# Side-chain swaps in a nanobody against a Pop8-like protein

The binder covers a patch of strands and adjoining helices and loops on its target, the Ribonucleases P/MRP subunit Pop8-like domain-containing protein from Agaricomycetidae. All structures and binding effects described here are computed, not measured in a laboratory.

Target sequence: MLKSNHHYLHLALQPRVPGALSIRQSIHEALLESFGITGGSIHLDVLWVSDDGSEIVLRVDPQDASNVLAAATVSSSPKMQLIKESPFLPSLLSRDVIF

Starting nanobody (VHH, 119 residues): EVQLVESGGGLVQPGRSLTLSCAASGFSVEYSLLGWYRQAPGKQRELVAAILDDYPYYADSVKGRFTISRDNAKNSIYLQMNSLRPEDTALYYCARWRGLRLDREPGVWGQGTQVTVSS

Structure prediction before any mutation:
Amino acid sequence: MLKSNHHYLHLALQPRVPGALSIRQSIHEALLESFGITGGSIHLDVLWVSDDGSEIVLRVDPQDASNVLAAATVSSSPKMQLIKESPFLPSLLSRDVIF
Amino acid sequence: EVQLVESGGGLVQPGRSLTLSCAASGFSVEYSLLGWYRQAPGKQRELVAAILDDYPYYADSVKGRFTISRDNAKNSIYLQMNSLRPEDTALYYCARWRGLRLDREPGVWGQGTQVTVSS
């Protein structure tokens, strides 16, 4: 059984957010607002940003994934929606979005 | 303006190695899904390799021989091609996807660099 040390979140953003640094800051602020100091210490890696800034992929530690997703789903600046999550990045790259 | 410029192609003997480079401008390779396609004469263009962050993808025909890499400081990606064979002869293109799915057509293409493997 293969275990991953990472979790990947593919998210849609509304409104579009320019640049990876701006996206990291927006998500960091949402985590701090939702969970306080505990949320503020969660590590986020931005791995990919779509051309128009409307979609991203984040890498987080598996133990933080639920909190990151919870903060993302209640955020309104930007509003964030989960498209797909996976412990393996390649599964996001080779397939259509599955409902 | 978004551009991809390939270089490093040439004529090489079978069994030798060659490194292709792709310089990007107008966007950061760090947050992009990028890769290499090739097209042999009379054949359809085929995906060779792709990279996002540190995660590479390879077509079965090149696994173990080719390595894709990324250099954020130079805003470039590379394709190291080892153990070259005559069937690797093709025009090699650098490409960038608009989305995250490799089974979709890339949105931006370079003009290509020719690799010819011949005795």

Numbering is sequential along each chain, not by an antibody scheme. Initially, binder Y31 in CDR1 lies against target A20, V46, W48 and V49. In CDR2, binder L52 meets target W48 and L89, while in CDR3, binder L100 rests on target H10, W48, V57 and L93. Every swap is in the binder, and each mutant is compared with the parent sequence, the best design at that point.

## 1. Position 101

For binding to the target, R to N at position 101 is predicted to be neutral. This CDR3 arginine only grazes target L93 and R95, and asparagine is similarly peripheral beside target S94 and R95, so little appears to be at stake. The swap is not kept.

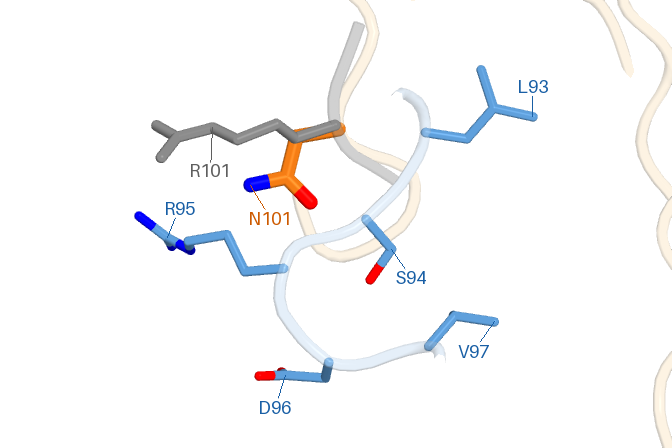
R to N at position 101, with the old side chain gray, the new one orange, and target L93, S94, R95, D96 and V97 blue. These views use one predicted model apiece and draw its polar contacts as dashes; a bond that most other predictions lack is treated as absent in the text.

## 2. Positions 31, 99 and 100

With Y to L at position 31, G to Y at 99 and L to N at 100, the modelled complex is likely far looser than with the parent sequence. The mutant has no reliable placement and is dropped. Polar asparagine plausibly suits target W48, V57 and L93 poorly, but the lost ring at binder position 31 or the added bulk at 99 could also matter.

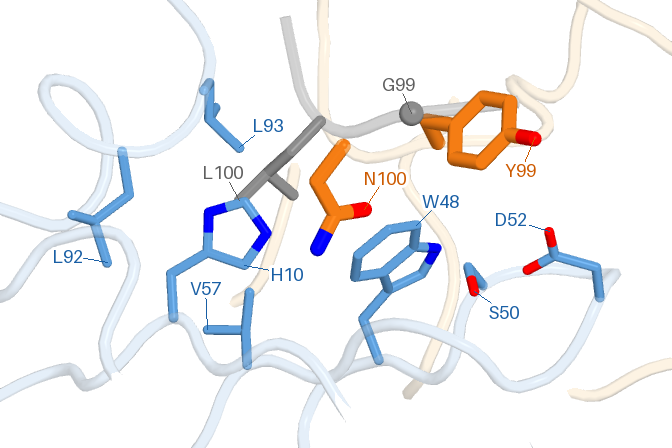
L to N at position 100 and G to Y at 99, with target H10, W48, V57 and L93.

## 3. Positions 31, 98 and 104

Consider Y to W at position 31, R to Y at 98 and R to K at 104, which together tend to leave predicted binding alone. Binder W31 covers much the same surface as tyrosine, keeps the backbone hydrogen bond to target V49 and also bonds to the target V46 backbone, suggesting that another aromatic ring fits. Binder Y98 still meets target D51, and position 104 stays off the interface. The parent sequence stands.

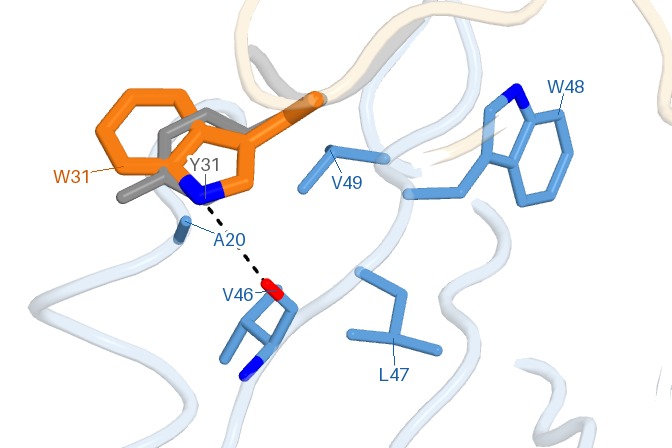
Y to W at position 31, with target A20, V46, L47, W48 and V49.

## 4. Position 101

R to D at position 101 is predicted to be beneficial for binding. Aspartate only brushes target L93 and S94, so direct contacts do not explain the gain. Since asparagine makes no difference in mutant 1, the negative charge may be what helps, perhaps through attraction to target R95. This mutant becomes the parent sequence.

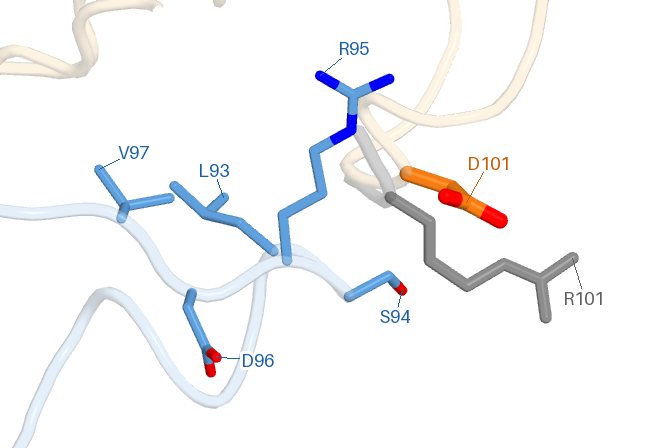
R to D at position 101, with target L93, S94, R95 and D96.

## 5. Positions 31, 55 and 100

The complex bearing Y to V at position 31, Y to M at 55 and L to Y at 100 is expected to be much looser. In the parent sequence, binder Y55 contacts target Y8 and L89, while binder Y31 and L100 both meet target W48. Altering these sites together yields no dependable binding arrangement, possibly through poor shape matching. The swaps are discarded.

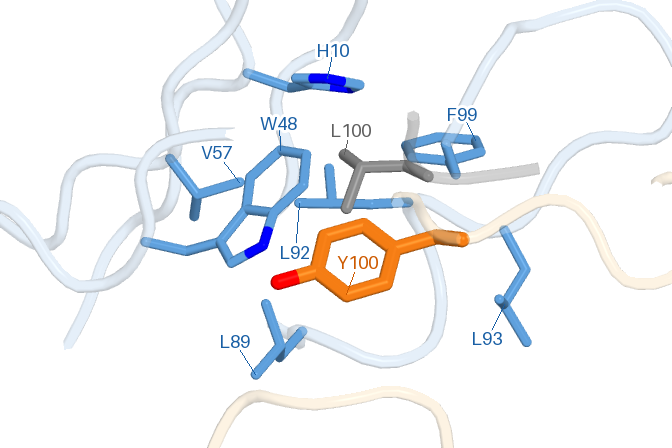
L to Y at position 100, with target H10, W48, V57 and L93.

## 6. Positions 31, 33 and 99

Consider Y to K at position 31, L to H at 33 and G to E at 99, which sharply worsen predicted binding. The original residues all lie beside target W48, where burying charged or polar groups is probably costly. The mutant cannot be placed with confidence and is set aside.

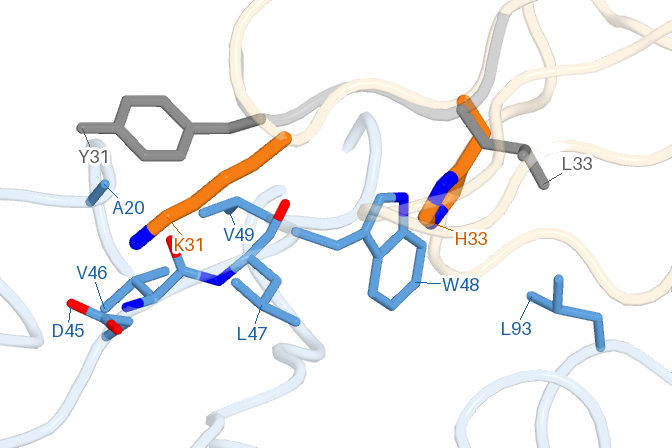
Y to K at position 31 and L to H at 33, laid onto the earlier design's pose, with target A20, V46, W48 and L93.

## 7. Positions 57, 97 and 101

For binding, Y to E at position 57, W to F at 97 and D to N at 101 are jointly predicted to be beneficial. Binder position 57 trades contact with target V97 for a salt bridge to target R95. Binder N101 now leans on target R95 and hydrogen-bonds to target D96, while binder F97 skims target D51.

Binder L100 also reaches target L92, and both binder L100 and L102 gain backbone hydrogen bonds with target S94. This polar network may underlie the gain, though no swap can be credited alone. All three are carried forward.

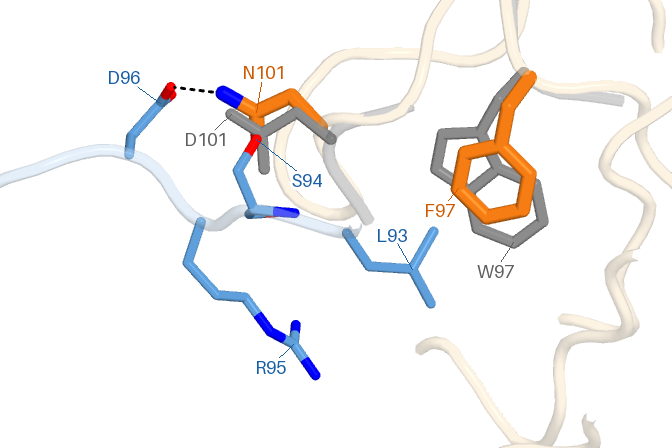
D to N at position 101 and W to F at 97, with target L93, S94, R95 and D96.

## 8. Positions 56, 104 and 105

With P to G at position 56, R to E at 104 and E to I at 105, the modelled complex is likely tighter. The contacts do not explain this: none of the new residues engages the target steadily, and binder N101 stops leaning on target R95. Loop flexibility or overall charge might contribute. This mutant becomes the parent sequence.

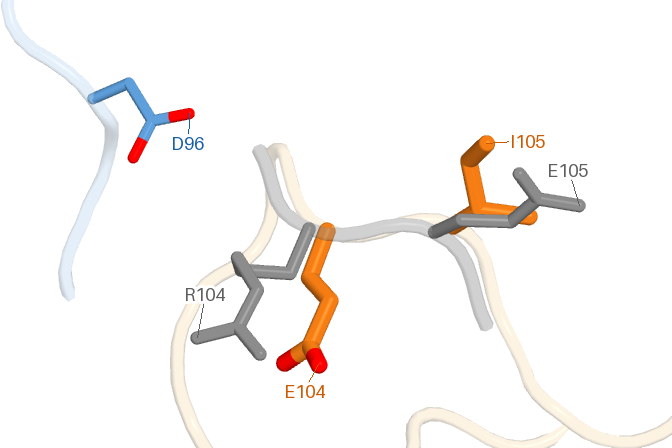
R to E at position 104 and E to I at 105, with target D96.

## 9. Positions 33, 100 and 107

Take L to Y at position 33, L to W at 100 and G to K at 107, which greatly worsen predicted binding. Binder Y33 still meets target L93, and binder K107 has no lasting partner. Binder W100 covers the leucine's site and bonds to the target L92 backbone, but the backbone bonds from binder position 100 to target S94 and binder R98 to target D51 disappear. The larger rings may displace CDR3. The parent sequence is retained.

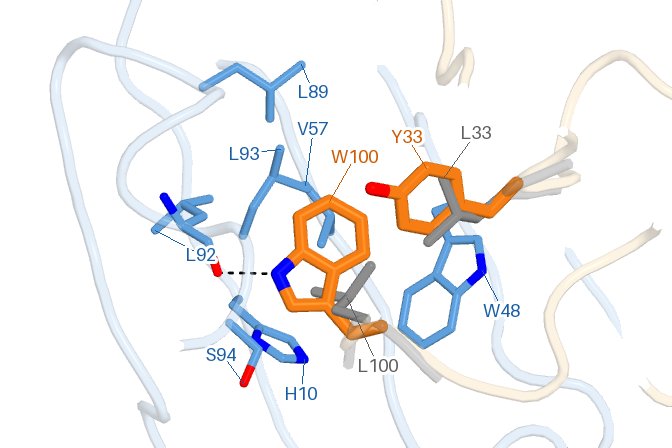
L to W at position 100 and L to Y at 33, with target H10, W48, L92, L93 and S94.

## 10. Positions 30, 32 and 52

E to W at position 30, S to V at 32 and L to Y at 52 are together predicted to be highly detrimental. Binder E30 and S32 lightly touch target L47, and binder L52 sits against target W48 and L89. Every replacement is larger, so crowding is plausible, but no trustworthy arrangement emerges to check this. None is kept.

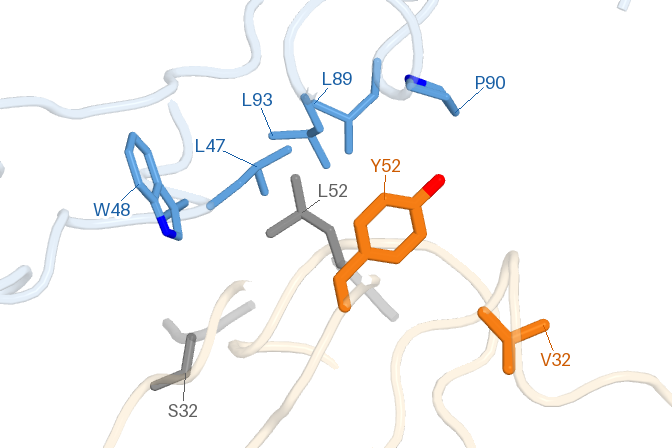
L to Y at position 52 and S to V at 32, with target L47, W48 and L89.

## 11. Positions 32, 98 and 99

The complex bearing S to L at position 32, R to N at 98 and G to V at 99 is expected to be far looser. The new residues make only glancing contacts around target W48. Backbone bonds to target D51 and S94 are lost, as is binder E57's salt bridge, perhaps because the added bulk shifts the loops. New contacts, including a bridge from binder D54 to target R59, apparently fail to compensate, and the mutant is dropped.

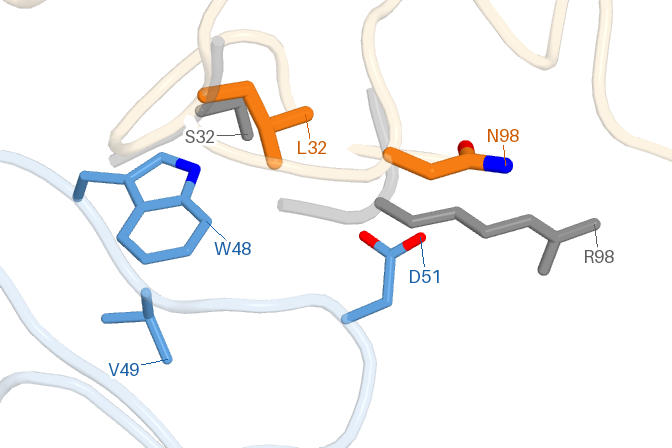
R to N at position 98 and S to L at 32, with target W48, V49 and D51.

## 12. Positions 28, 57 and 98

Consider S to T at position 28, E to Q at 57 and R to S at 98, which severely weaken predicted binding. Binder position 28 stays clear of the target, and binder S98 keeps the backbone bond to target D51. Uncharged binder Q57 meets target F99 instead of bridging to target R95, and binder L102 loses its backbone bond with target S94. These losses are plausible causes. The parent sequence stands.

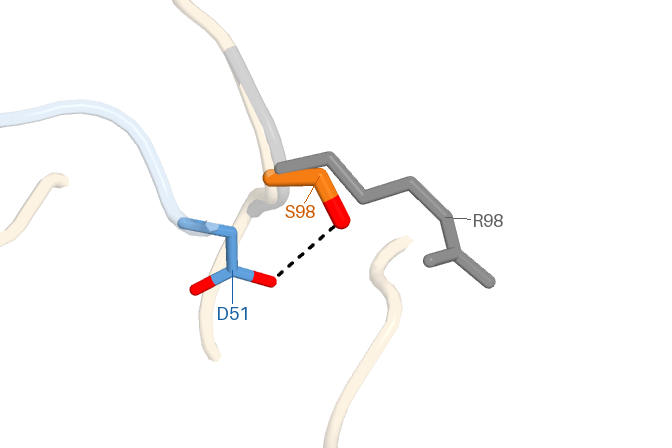
R to S at position 98, with target D51.

## 13. Positions 97, 101 and 103

For binding, F to Y at position 97, N to S at 101 and D to S at 103 are predicted to be detrimental. Binder position 97 remains marginal. The serines forfeit binder N101's hydrogen bond to target D96 and binder D103's salt bridge to target R95. This seems to outweigh any relief of repulsion between binder D103 and target D96. The swaps are not adopted.

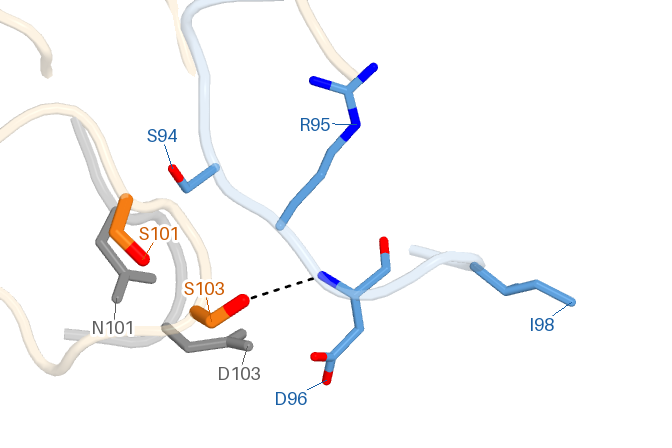
D to S at position 103 and N to S at 101, with target S94, R95 and D96.

## 14. Positions 31, 57 and 101

With Y to F at position 31, E to L at 57 and N to S at 101, the modelled complex is likely looser. Binder F31 preserves the tyrosine's contacts, so the likelier causes are the lost salt bridge from binder position 57 to target R95 and the lost hydrogen bond from 101 to target D96. The parent sequence is unchanged.

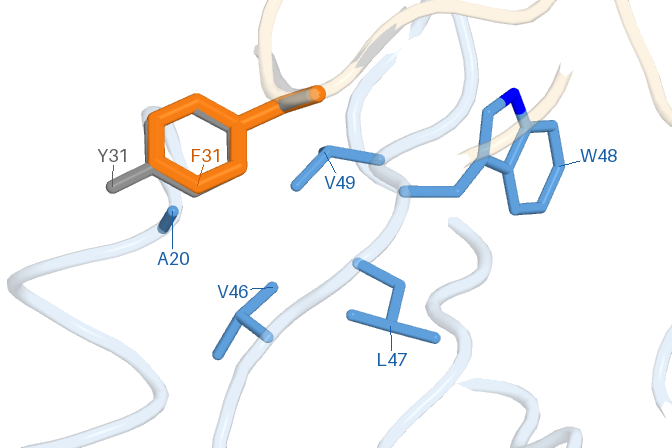
Y to F at position 31, with target A20, V46 and V49.

## 15. Positions 31, 100 and 101

Take Y to W at position 31, L to G at 100 and N to P at 101, which make predicted binding far worse. No reliable placement is found, and the mutant is discarded. Because mutant 3 tolerates binder W31, suspicion falls on CDR3: glycine leaves the hydrophobic site at target W48, L92 and L93 unfilled, and proline cannot donate a hydrogen bond to target D96.

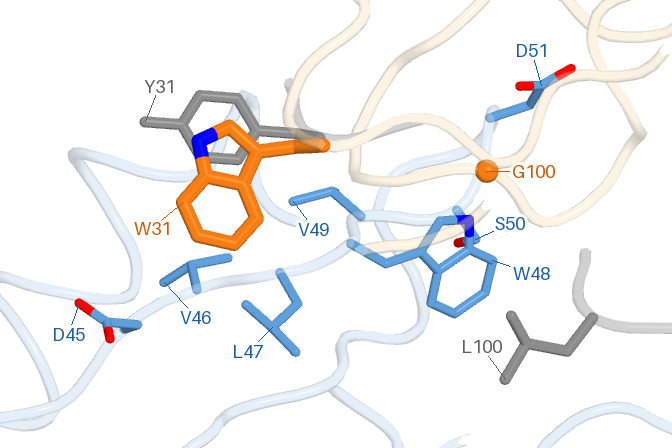
L to G at position 100 and Y to W at 31, laid onto the earlier design's pose, with target V46, L47, W48 and V49.

## 16. Positions 31, 97 and 103

Y to N at position 31, F to P at 97 and D to G at 103 are jointly computed to be detrimental. Binder N31 keeps the backbone bond to target V49 but exchanges packing against target V46 for a hydrogen bond. Binder P97 still grazes target D51, while binder G103 gives up the bonds to target R95 and D96. The lost ring and lost charge may both count. The mutant is not kept.

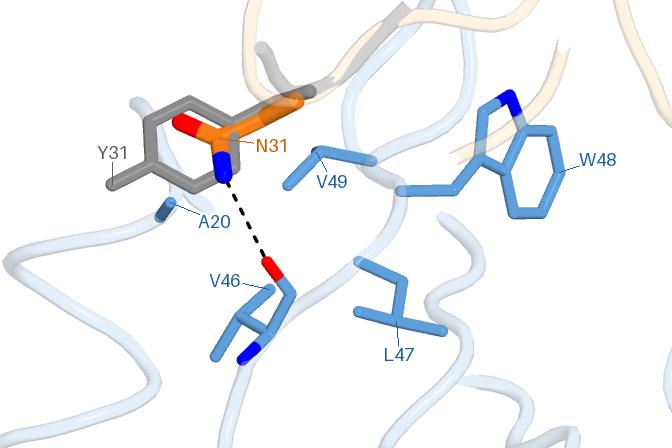
Y to N at position 31, with target A20, V46 and V49.

## The resulting design

Mutant 8 is the best overall and is predicted to bind far better than the start, with a confidently modelled interface. It carries P to G at position 56, Y to E at 57, W to F at 97, R to N at 101, R to E at 104 and E to I at 105.

Final sequence: EVQLVESGGGLVQPGRSLTLSCAASGFSVEYSLLGWYRQAPGKQRELVAAILDDYGEYADSVKGRFTISRDNAKNSIYLQMNSLRPEDTALYYCARFRGLNLDEIPGVWGQGTQVTVSS

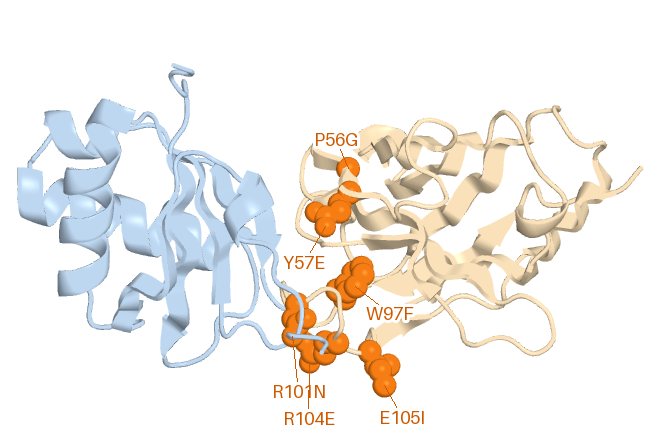
The final complex, with the target pale blue, the binder pale orange and side chains that differ from the start as orange spheres.

## What this target wants from a binder

The predictions favor a hydrophobic center with a polar rim, although most swaps come in groups and individual preferences are inferred. At the center, they favor an aromatic residue at binder position 31 against target A20 and V46, and leucines at binder positions 33, 52 and 100 over the patch formed by target W48, L89, L92 and L93.

At the rim, they favor acidic binder residues at 57 and 103 for target R95, accompanied by asparagine at 101 for target D96. Salt bridges from binder D53 to target R59 and binder R96 to target D51 appear in both the starting and final designs but are untested. Backbone hydrogen bonds join binder Y31 to target V49, binder R98 to target D51, and binder L100 and L102 to target S94.

The predictions disfavor combinations that replace binder L100, enlarge binder S32 or G99, remove the ring at binder position 31, or neutralize the acids facing target R95.